The starting design is an 87-residue minibinder that lays a sheet of strands against its target, the DNA polymerase beta domain region of a protein from Chloroflexota.

Target sequence: MLARLRAIAAQIRRERDVEDIRVFGSLARGDATGTSDVDVLIIVRHSAEPDMVRRILSFLPYFDLDRGTDLLVYTRAELEQQLAAQNPFLHRIWRESLPL

Starting binder sequence: QTATKTVDVPKGAWVLVVQDADGNVTIEVKEGDKVREIDFPTTASTVNVIVNVEDGGRVEIRVETVELSPDPAARLVTHGRRADKAQ

This is the structural model for those sequences.
Amino acid sequence: MLARLRAIAAQIRRERDVEDIRVFGSLARGDATGTSDVDVLIIVRHSAEPDMVRRILSFLPYFDLDRGTDLLVYTRAELEQQLAAQNPFLHRIWRESLPL
Amino acid sequence: QTATKTVDVPKGAWVLVVQDADGNVTIEVKEGDKVREIDFPTTASTVNVIVNVEDGGRVEIRVETVELSPDPAARLVTHGRRADKAQ
């Protein structure tokens, strides 16, 4: 799974203006099963689309997998703002996440 | 507390299930560049979305509301996939 996700991340970097692409959740912790969903965090430098759901929809077709993808797409500014605000969910995701 | 919503989609569509911190559920169906949105207001702790594909396929997406933060602005739960791809 990780090798396929790294290939997807390379394709995204070629086609989109992204700063970082990371895996989190069970894959990042090393406890994923053969049926585990995939948890991905994408950081863009900026976005003309302020709605995260619309951003997710634009990236989702890259993840043509045999399982679901939990996809989050933050701008760098949004990520930094949420981490500074002590968002405990985003702090945990950021801490456990690994670069693809 | 499980709520179930059934949606019908064309072959090749992408489905994104979104639950915000208030528990509001929206189902986004992407058909190429076109997106349609289906609201499913619920207070359930678990949401099942049953996706019927027009060519006869069926996919079940389960989204569990996880109480990771008491701050409703802090969290978005998403689950996306291609509707005609087997799990």
């Amino acid at each position: 799974m990780l090798a396929r996700l790294r290939a997807i991340a390379a394709q995204i970097r070629r086609e989109r203006d992204v700063e970082d692409i990371r895996v989190f959740g069970s894959l990042a912790r090393g406890d994923a099963t053969g049926t585990s969903d995939v948890d991905v965090l994408i950081i863009v430098r900026h976005s003309a689309e302020p709605d995260m759901v619309r951003r997710i929809l634009s990236f989702l077709p890259y993840f043509d997998l045999d399982r679901g993808t939990d996809l989050l797409v933050y701008t760098r500014a949004e990520l930094e703002q949420q981490l500074a605000a002590q968002n405990p969910f985003l702090h945990r995701i950021w801490r456990e996440s690994l670069p693809l | 507390q499980t709520a179930t919503k059934t949606v019908d989609v064309p072959k090749g569509a992408w489905v994104l299930v979104v639950q915000d911190a208030d528990g509001n559920v929206t189902i986004e169906v992407k058909e190429g560049d076109k997106v349609r949105e289906i609201d499913f207001p619920t207070t359930a702790s678990t949401v099942n979305v049953i996706v019927n594909v027009e060519d006869g396929g069926r996919v079940e997406i389960r989204v569990e509301t996880v109480e990771l933060s008491p701050d409703p602005a802090a969290r978005l739960v998403t689950h996306g996939r291609r509707a005609d791809k087997a799990q």

Structures and outcomes here are computed rather than measured, so read every effect on binding as a prediction.

Binder residues W14, L16, V18, E28, K30 and V35 cover a largely hydrophobic target surface formed by V53, I56, L57, L60 and P61 on a helix and by F63 and D64 just beyond it. Another binder strand runs beside a target strand, where G80 pairs backbone to backbone with target T69 and T78 hydrogen-bonds to the backbone of target L71. Nearby, binder H79 hydrogen-bonds to target D37. Binder R75 and L76 rest on target F89 and M52, respectively, while binder R82 and K85 form salt bridges with target D64.

Each variant is made from the template, meaning the best design so far. Target residues are identified as such, and all others belong to the binder.

Q: What happens to binding if we go with E28→Y + T78→N?

A: Very little; predicted binding is roughly unchanged, and the template stays. Y28 lies against target V53 and L57, as the glutamate does. N78 keeps the hydrogen bond to the backbone of target L71 and trades packing on target I56 for contact and a hydrogen bond with target D70. This pair alone cannot tell us whether both mutations are neutral or their effects cancel.

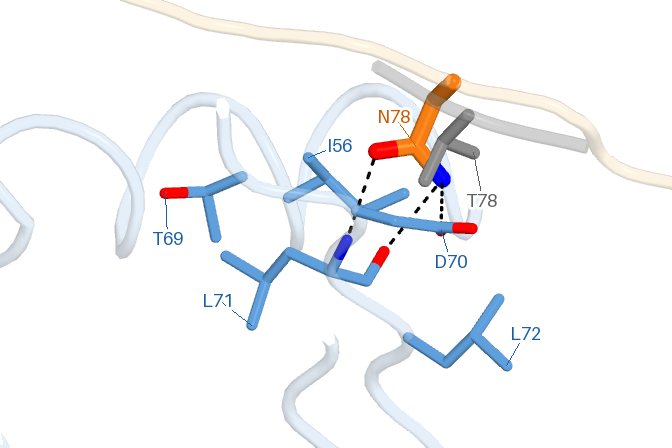
T78→N is shown near target I56, D70 and L71, with the old side chain in gray, the new one in orange and target residues in blue. These views use one predicted model apiece and draw its polar contacts as dashes; some don't hold up in repeat predictions, and the text doesn't count them.

Q: True or false: K30→G + A86→E weakens binding to the target.

A: True, predicted binding is far weaker. In the template, K30 lies across target L57 and P61, while A86 only grazes target D66. The variant cannot be placed reliably on the target. Glycine removes the lysine's packing and may loosen its strand, and glutamate may repel target D66, but the two effects cannot be separated.

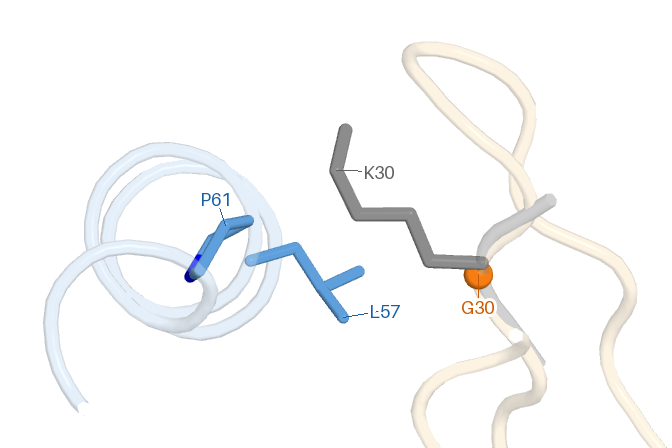
K30→G is shown beside target L57 and P61, with the variant laid onto the template's pose.

Q: I need a binder at least as good as the template. Does G80→T + R81→A clear that bar?

A: No, it is predicted to fall far short. T80 touches target L60 but loses the glycine's backbone pairing with target T69. A81 gives up the arginine's light contacts with target L60, R67 and G68, and W14, E28 and K30 each lose some packing. A side chain at position 80 may disturb a close fit, though the alanine could share the blame.

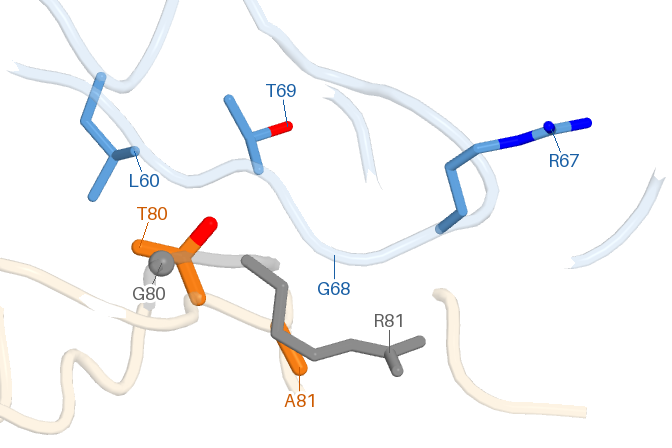
G80→T + R81→A is shown with target L60, R67, G68 and T69.

Q: Should E28→Y on its own be avoided?

A: No, it boosts predicted binding, and this variant becomes the template. Position 28 still touches target V53 and L57, but an aromatic ring probably suits those hydrophobic side chains better than a charged carboxylate does. The result also suggests that T78→N cancels this gain when the two come together.

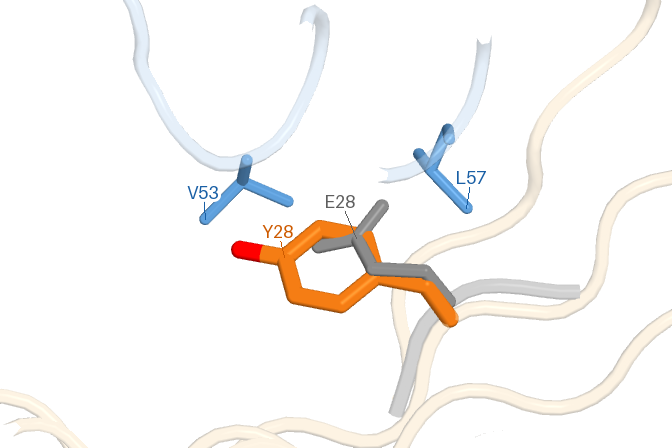
E28→Y is shown against target V53 and L57.

Q: How does binding respond if we go with T78→H?

A: It is predicted to get weaker. In the current template, T78 packs against target I56 and hydrogen-bonds to both target D70 and the backbone of target L71. H78 merely brushes target T69 and D70, and R75 comes off target F89. A new hydrogen bond from binder D71 to target Q82 does not make up the difference. The ring seems unable to reproduce threonine's compact mix of polar and nonpolar contacts.

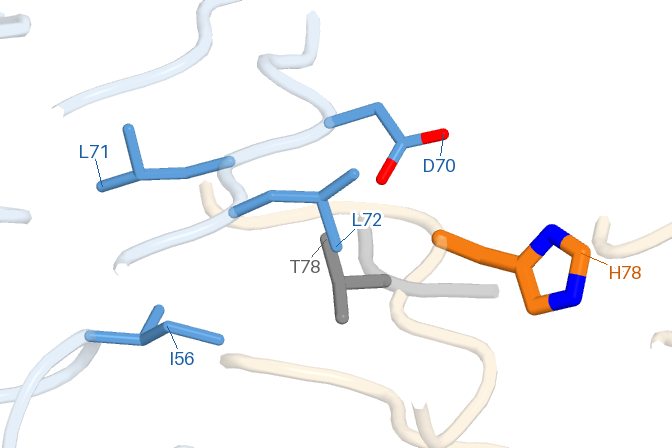
T78→H is shown with target I56, D70, L71 and L72.

Q: True or false: L16→K + R75→K makes for a weaker binder.

A: True, and by a wide predicted margin. L16 normally sits on target I56 and L57, while R75 forms a salt bridge with target D70 and leans on target F89. No dependable bound arrangement emerges for the variant. Burying a charge at position 16 is the likelier cause, since position 75 stays positive, but neither mutation is tested alone.

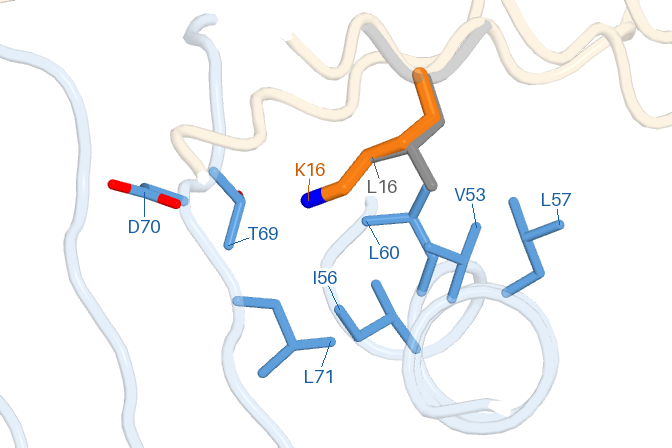
L16→K is shown among target residues including V53, I56, L57 and L60.

Q: If I need to match the template or beat it, will V18→A + A74→G do?

A: No, its predicted binding falls short. V18 packs against target V53, which the shorter alanine hardly reaches. A74 skims target N87 and F89, and glycine retains only the first of those contacts. Elsewhere, L76 gains target V53 and K85 loses target L65. Thinner hydrophobic packing and a more flexible loop are both plausible costs.

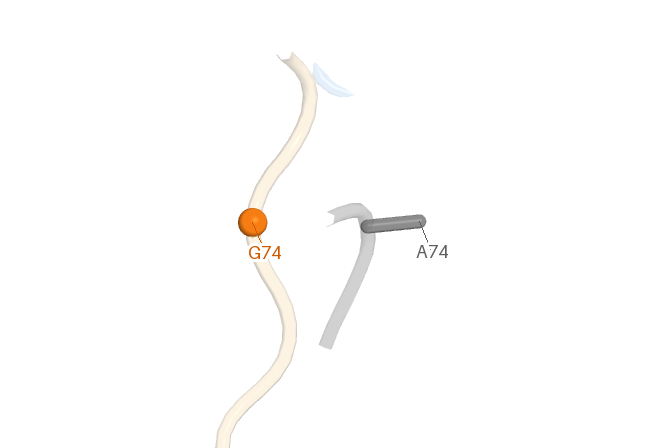
A74→G is shown with the old binder laid onto the new pose and no target residue close enough to draw.

Q: Should T78→V + R81→Q be avoided?

A: Yes, predicted binding drops. Valine has threonine's shape without its hydroxyl, and it packs against target I56 and L72 while losing the hydrogen bonds to target D70 and L71. Q81 touches target G68, replacing the arginine's contact with target R67 and its hydrogen bond to the backbone of target D66. The missing hydroxyl is a reasonable suspect, although both mutations remove polar contacts.

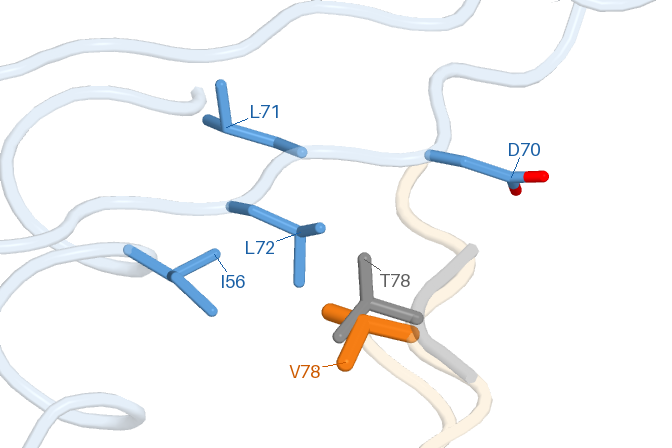
T78→V is shown with target I56, D70, L71 and L72.

Q: What does L16→V + G80→F do to binding?

A: Modelled binding gets much weaker. F80 keeps the backbone pairing with target T69 and adds packing there and on target L60, F63 and L71, while V16 exchanges target I56 for L60. However, the binder shifts, pulling Y28 off target L57 and breaking the bond from T78 to target D70. The bulky ring may win its own contacts at the expense of the wider fit, and the shorter valine may contribute.

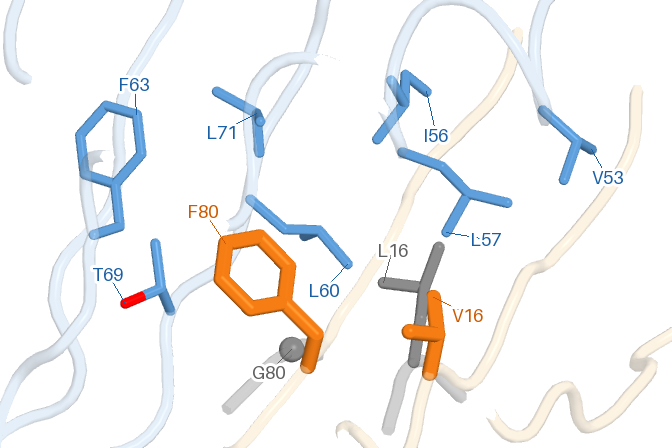
L16→V + G80→F is shown with target residues including I56, L57, L60, F63 and T69.

Q: True or false: A21→K + I61→V loosens the binder's hold on the target.

A: False, it is predicted to bind more strongly, and both mutations join Y28 in the template. Neither position makes a lasting contact with the target, before or after, so the contacts do not explain the gain. An effect on the binder's own fold or charge is possible, and neither mutation can be credited alone.

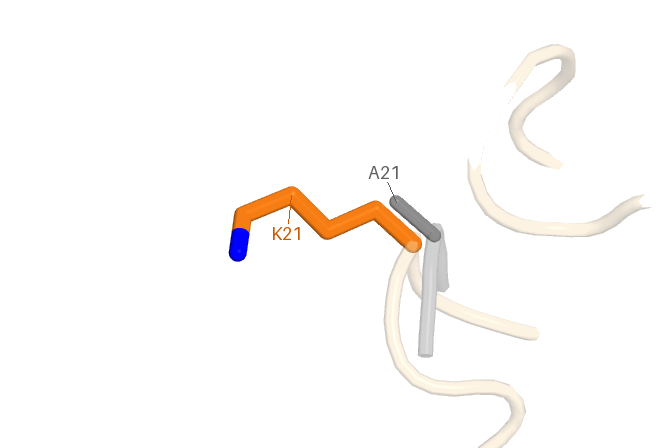
A21→K is shown with no target residue close enough to draw.

Q: I want nothing weaker than the new template. Does N24→D qualify?

A: No, it misses by a long way in the prediction. Neither asparagine nor aspartate stays in touch with the target here, yet R81 loses its packing on target R67 and G68, and K85 its packing on target D64. The added negative charge may act indirectly, but local contacts offer no explanation.

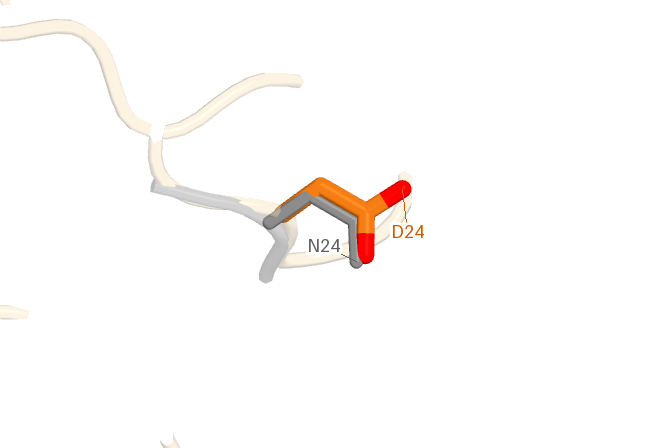
N24→D is shown with no target residue within drawing range.

Q: Should we steer clear of V35→R + R82→D?

A: Yes, predicted binding drops sharply, and the variant has no trustworthy placement on the target. In the template, V35 rests on target L57 and R82 forms a salt bridge with target D64. Arginine brings charge to a hydrophobic contact, while aspartate would set one acid against another. Either change or both could be responsible.

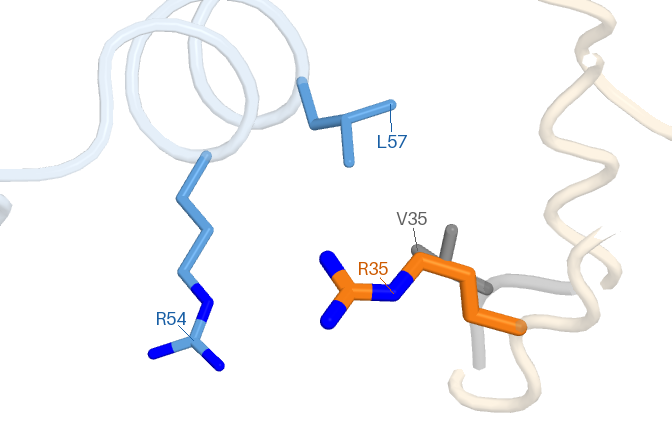
V35→R is shown near target R54 and L57.

Q: What happens to binding with W14→Y + G80→T?

A: It is predicted to become far weaker. W14 spans target L60, P61, F63 and D64, whereas the smaller tyrosine reaches only target L60 and P61. T80 preserves the backbone pairing with target T69 this time and touches target L60, but the contacts of A74, R75 and H79 with target N87, F89 and D37 disappear. Every variant that replaces G80 fares much worse, which suggests there is little room here, although each also carries another mutation.

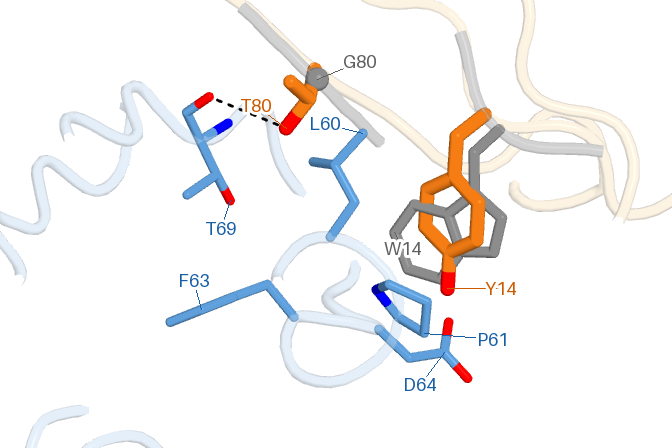
W14→Y + G80→T is shown with target L60, P61, F63, D64 and T69.

Q: True or false: K5→R makes the design a weaker binder.

A: False; predicted binding barely shifts, and the template keeps K5. Neither side chain has a persistent contact with the target. Exchanging one positive residue for another away from the interface probably leaves the target facing much the same surface.

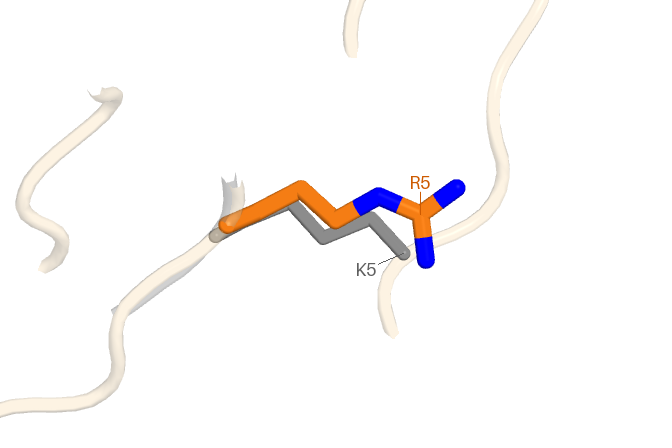
K5→R is shown with no target residue near enough to include.

Q: I need at least the template's level of binding. Does D8→T + R81→Q reach it?

A: Yes, it is predicted to be about equal, though it is not carried forward. Position 8 stays out of the interface, and Q81 lies against target R67 and G68 just as the arginine does. Glutamine thus appears tolerable here, which points to valine as the main cost in T78→V + R81→Q.

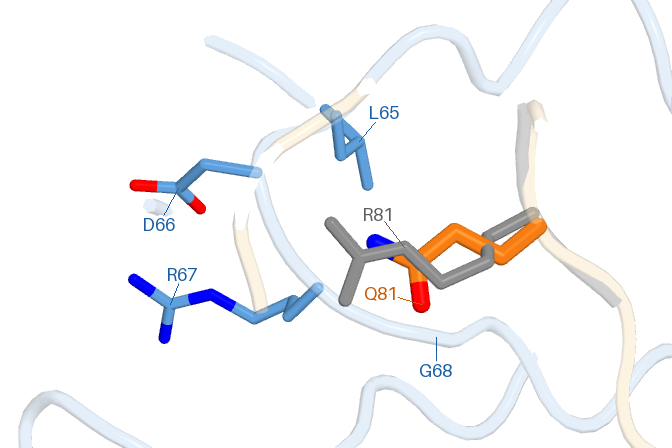
R81→Q is shown beside target L65, D66, R67 and G68.

Q: Is R81→E + Q87→Y a combination to avoid?

A: Yes, computed binding declines. E81 still packs against target R67 and G68, while Y87 loses the glutamine's faint contacts with target T35, D66 and R67. With packing at position 81 preserved, charge may be the issue, since this target loop carries the acidic D64 and D66. A cost from the tyrosine cannot be excluded.

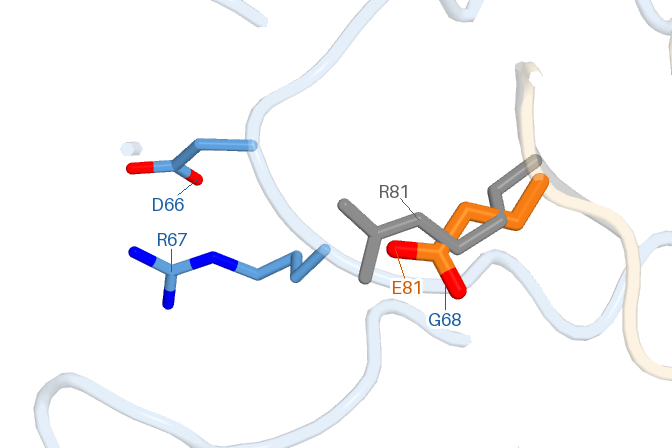
R81→E is shown beside target D66, R67 and G68.

Q: What happens to binding if we choose Q87→E?

A: Nothing much; the prediction is about the same, and the template is unchanged. Q87 only skims target T35, D66 and R67, and glutamate keeps a glancing contact with target D66. The binder's last residue is probably too loosely engaged for this added charge to matter.

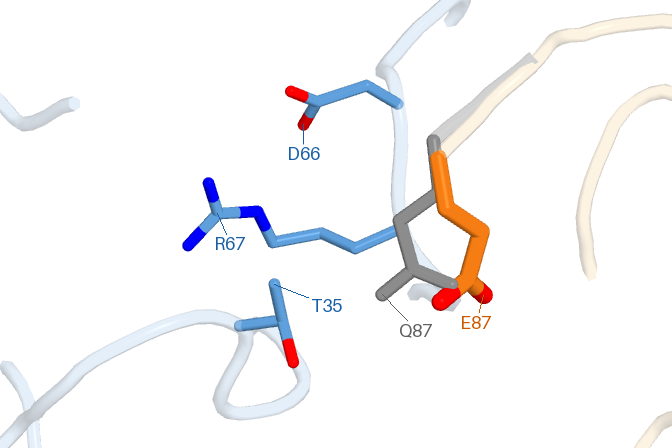
Q87→E is shown with target T35, D66 and R67.

Q: With the template as the bar, does T78→Y clear it?

A: No, predicted binding falls far below it. Y78 packs against target M52, I56 and L72 and pairs through its backbone with target L71, but the hydrogen bond to target D70 is gone. K30, A74 and R81 also lose contacts with target P61, N87 and G68, respectively. Taken with asparagine, histidine and valine, this suggests that the site favors a small residue able to pack and hydrogen-bond at once.

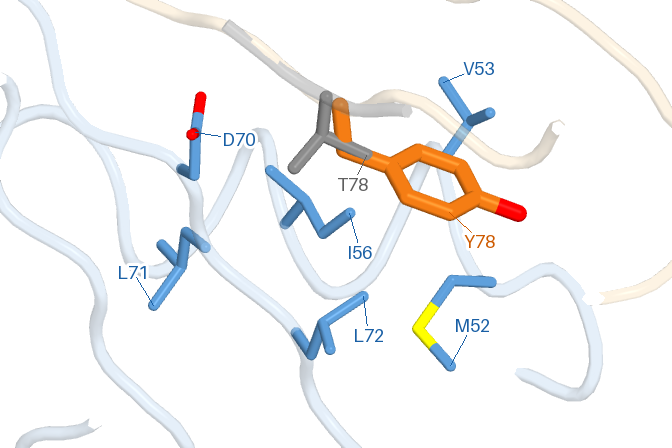
T78→Y is shown among target residues including M52, I56, D70, L71 and L72.

Q: Should K30→L + L76→P be avoided?

A: Yes, a large drop in binding is predicted. L30 keeps the contact with target P61 but loses target L57, and P76 gives up the leucine's packing on target M52 and L72. A74, R81 and K85 lose contacts too. Proline may bend the loop leading into the paired strand, and leucine lacks lysine's reach, but their shares of the loss are unknown.

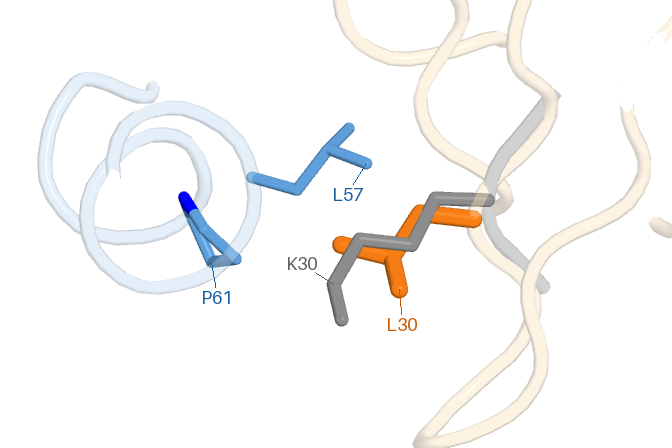
K30→L is shown beside target L57 and P61.

The best design overall carries A21→K + E28→Y + I61→V. It is predicted to bind far better than the starting design, and its interface is modelled with confidence.

Final binder sequence: QTATKTVDVPKGAWVLVVQDKDGNVTIYVKEGDKVREIDFPTTASTVNVIVNVEDGGRVEVRVETVELSPDPAARLVTHGRRADKAQ

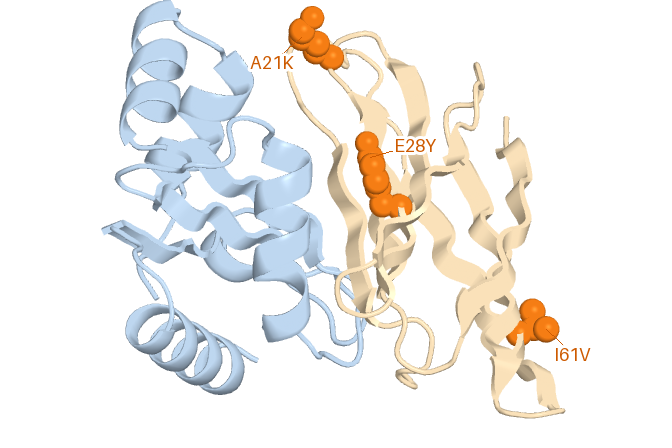
The whole final complex is shown with the target in pale blue, the binder in pale orange and the side chains changed by A21→K + E28→Y + I61→V as orange spheres.

The predictions favor a binder that covers the target's hydrophobic helix with ample nonpolar surface. That means a large aromatic at W14 over target L60, P61 and F63, aliphatic side chains at L16, V18 and V35, and the long stem of K30 across target L57 and P61. Tyrosine at position 28, against target V53 and L57, is the one gain traced to a single mutation. K21 and V61 are favored as a pair, for reasons the contacts do not reveal.

Along the target strand, the predictions favor a close fit, with glycine at position 80 pairing with target T69 and threonine at position 78 engaging target I56, D70 and L71. Beside them, L76 supplies hydrophobic packing on target M52 and L72, and H79 hydrogen-bonds to target D37. Complementary charges complete the modelled interface: R75 meets target D70, R82 and K85 meet target D64, and E37 meets target R54.

The predictions most directly disfavor a ring at position 78 and aspartate at position 24. With less certainty, because the mutations come in pairs, they also argue against a side chain at position 80, positive charge at 16 or 35, shorter side chains at 14, 16, 18 or 30, proline at 76, and acidic residues at 81 or 82.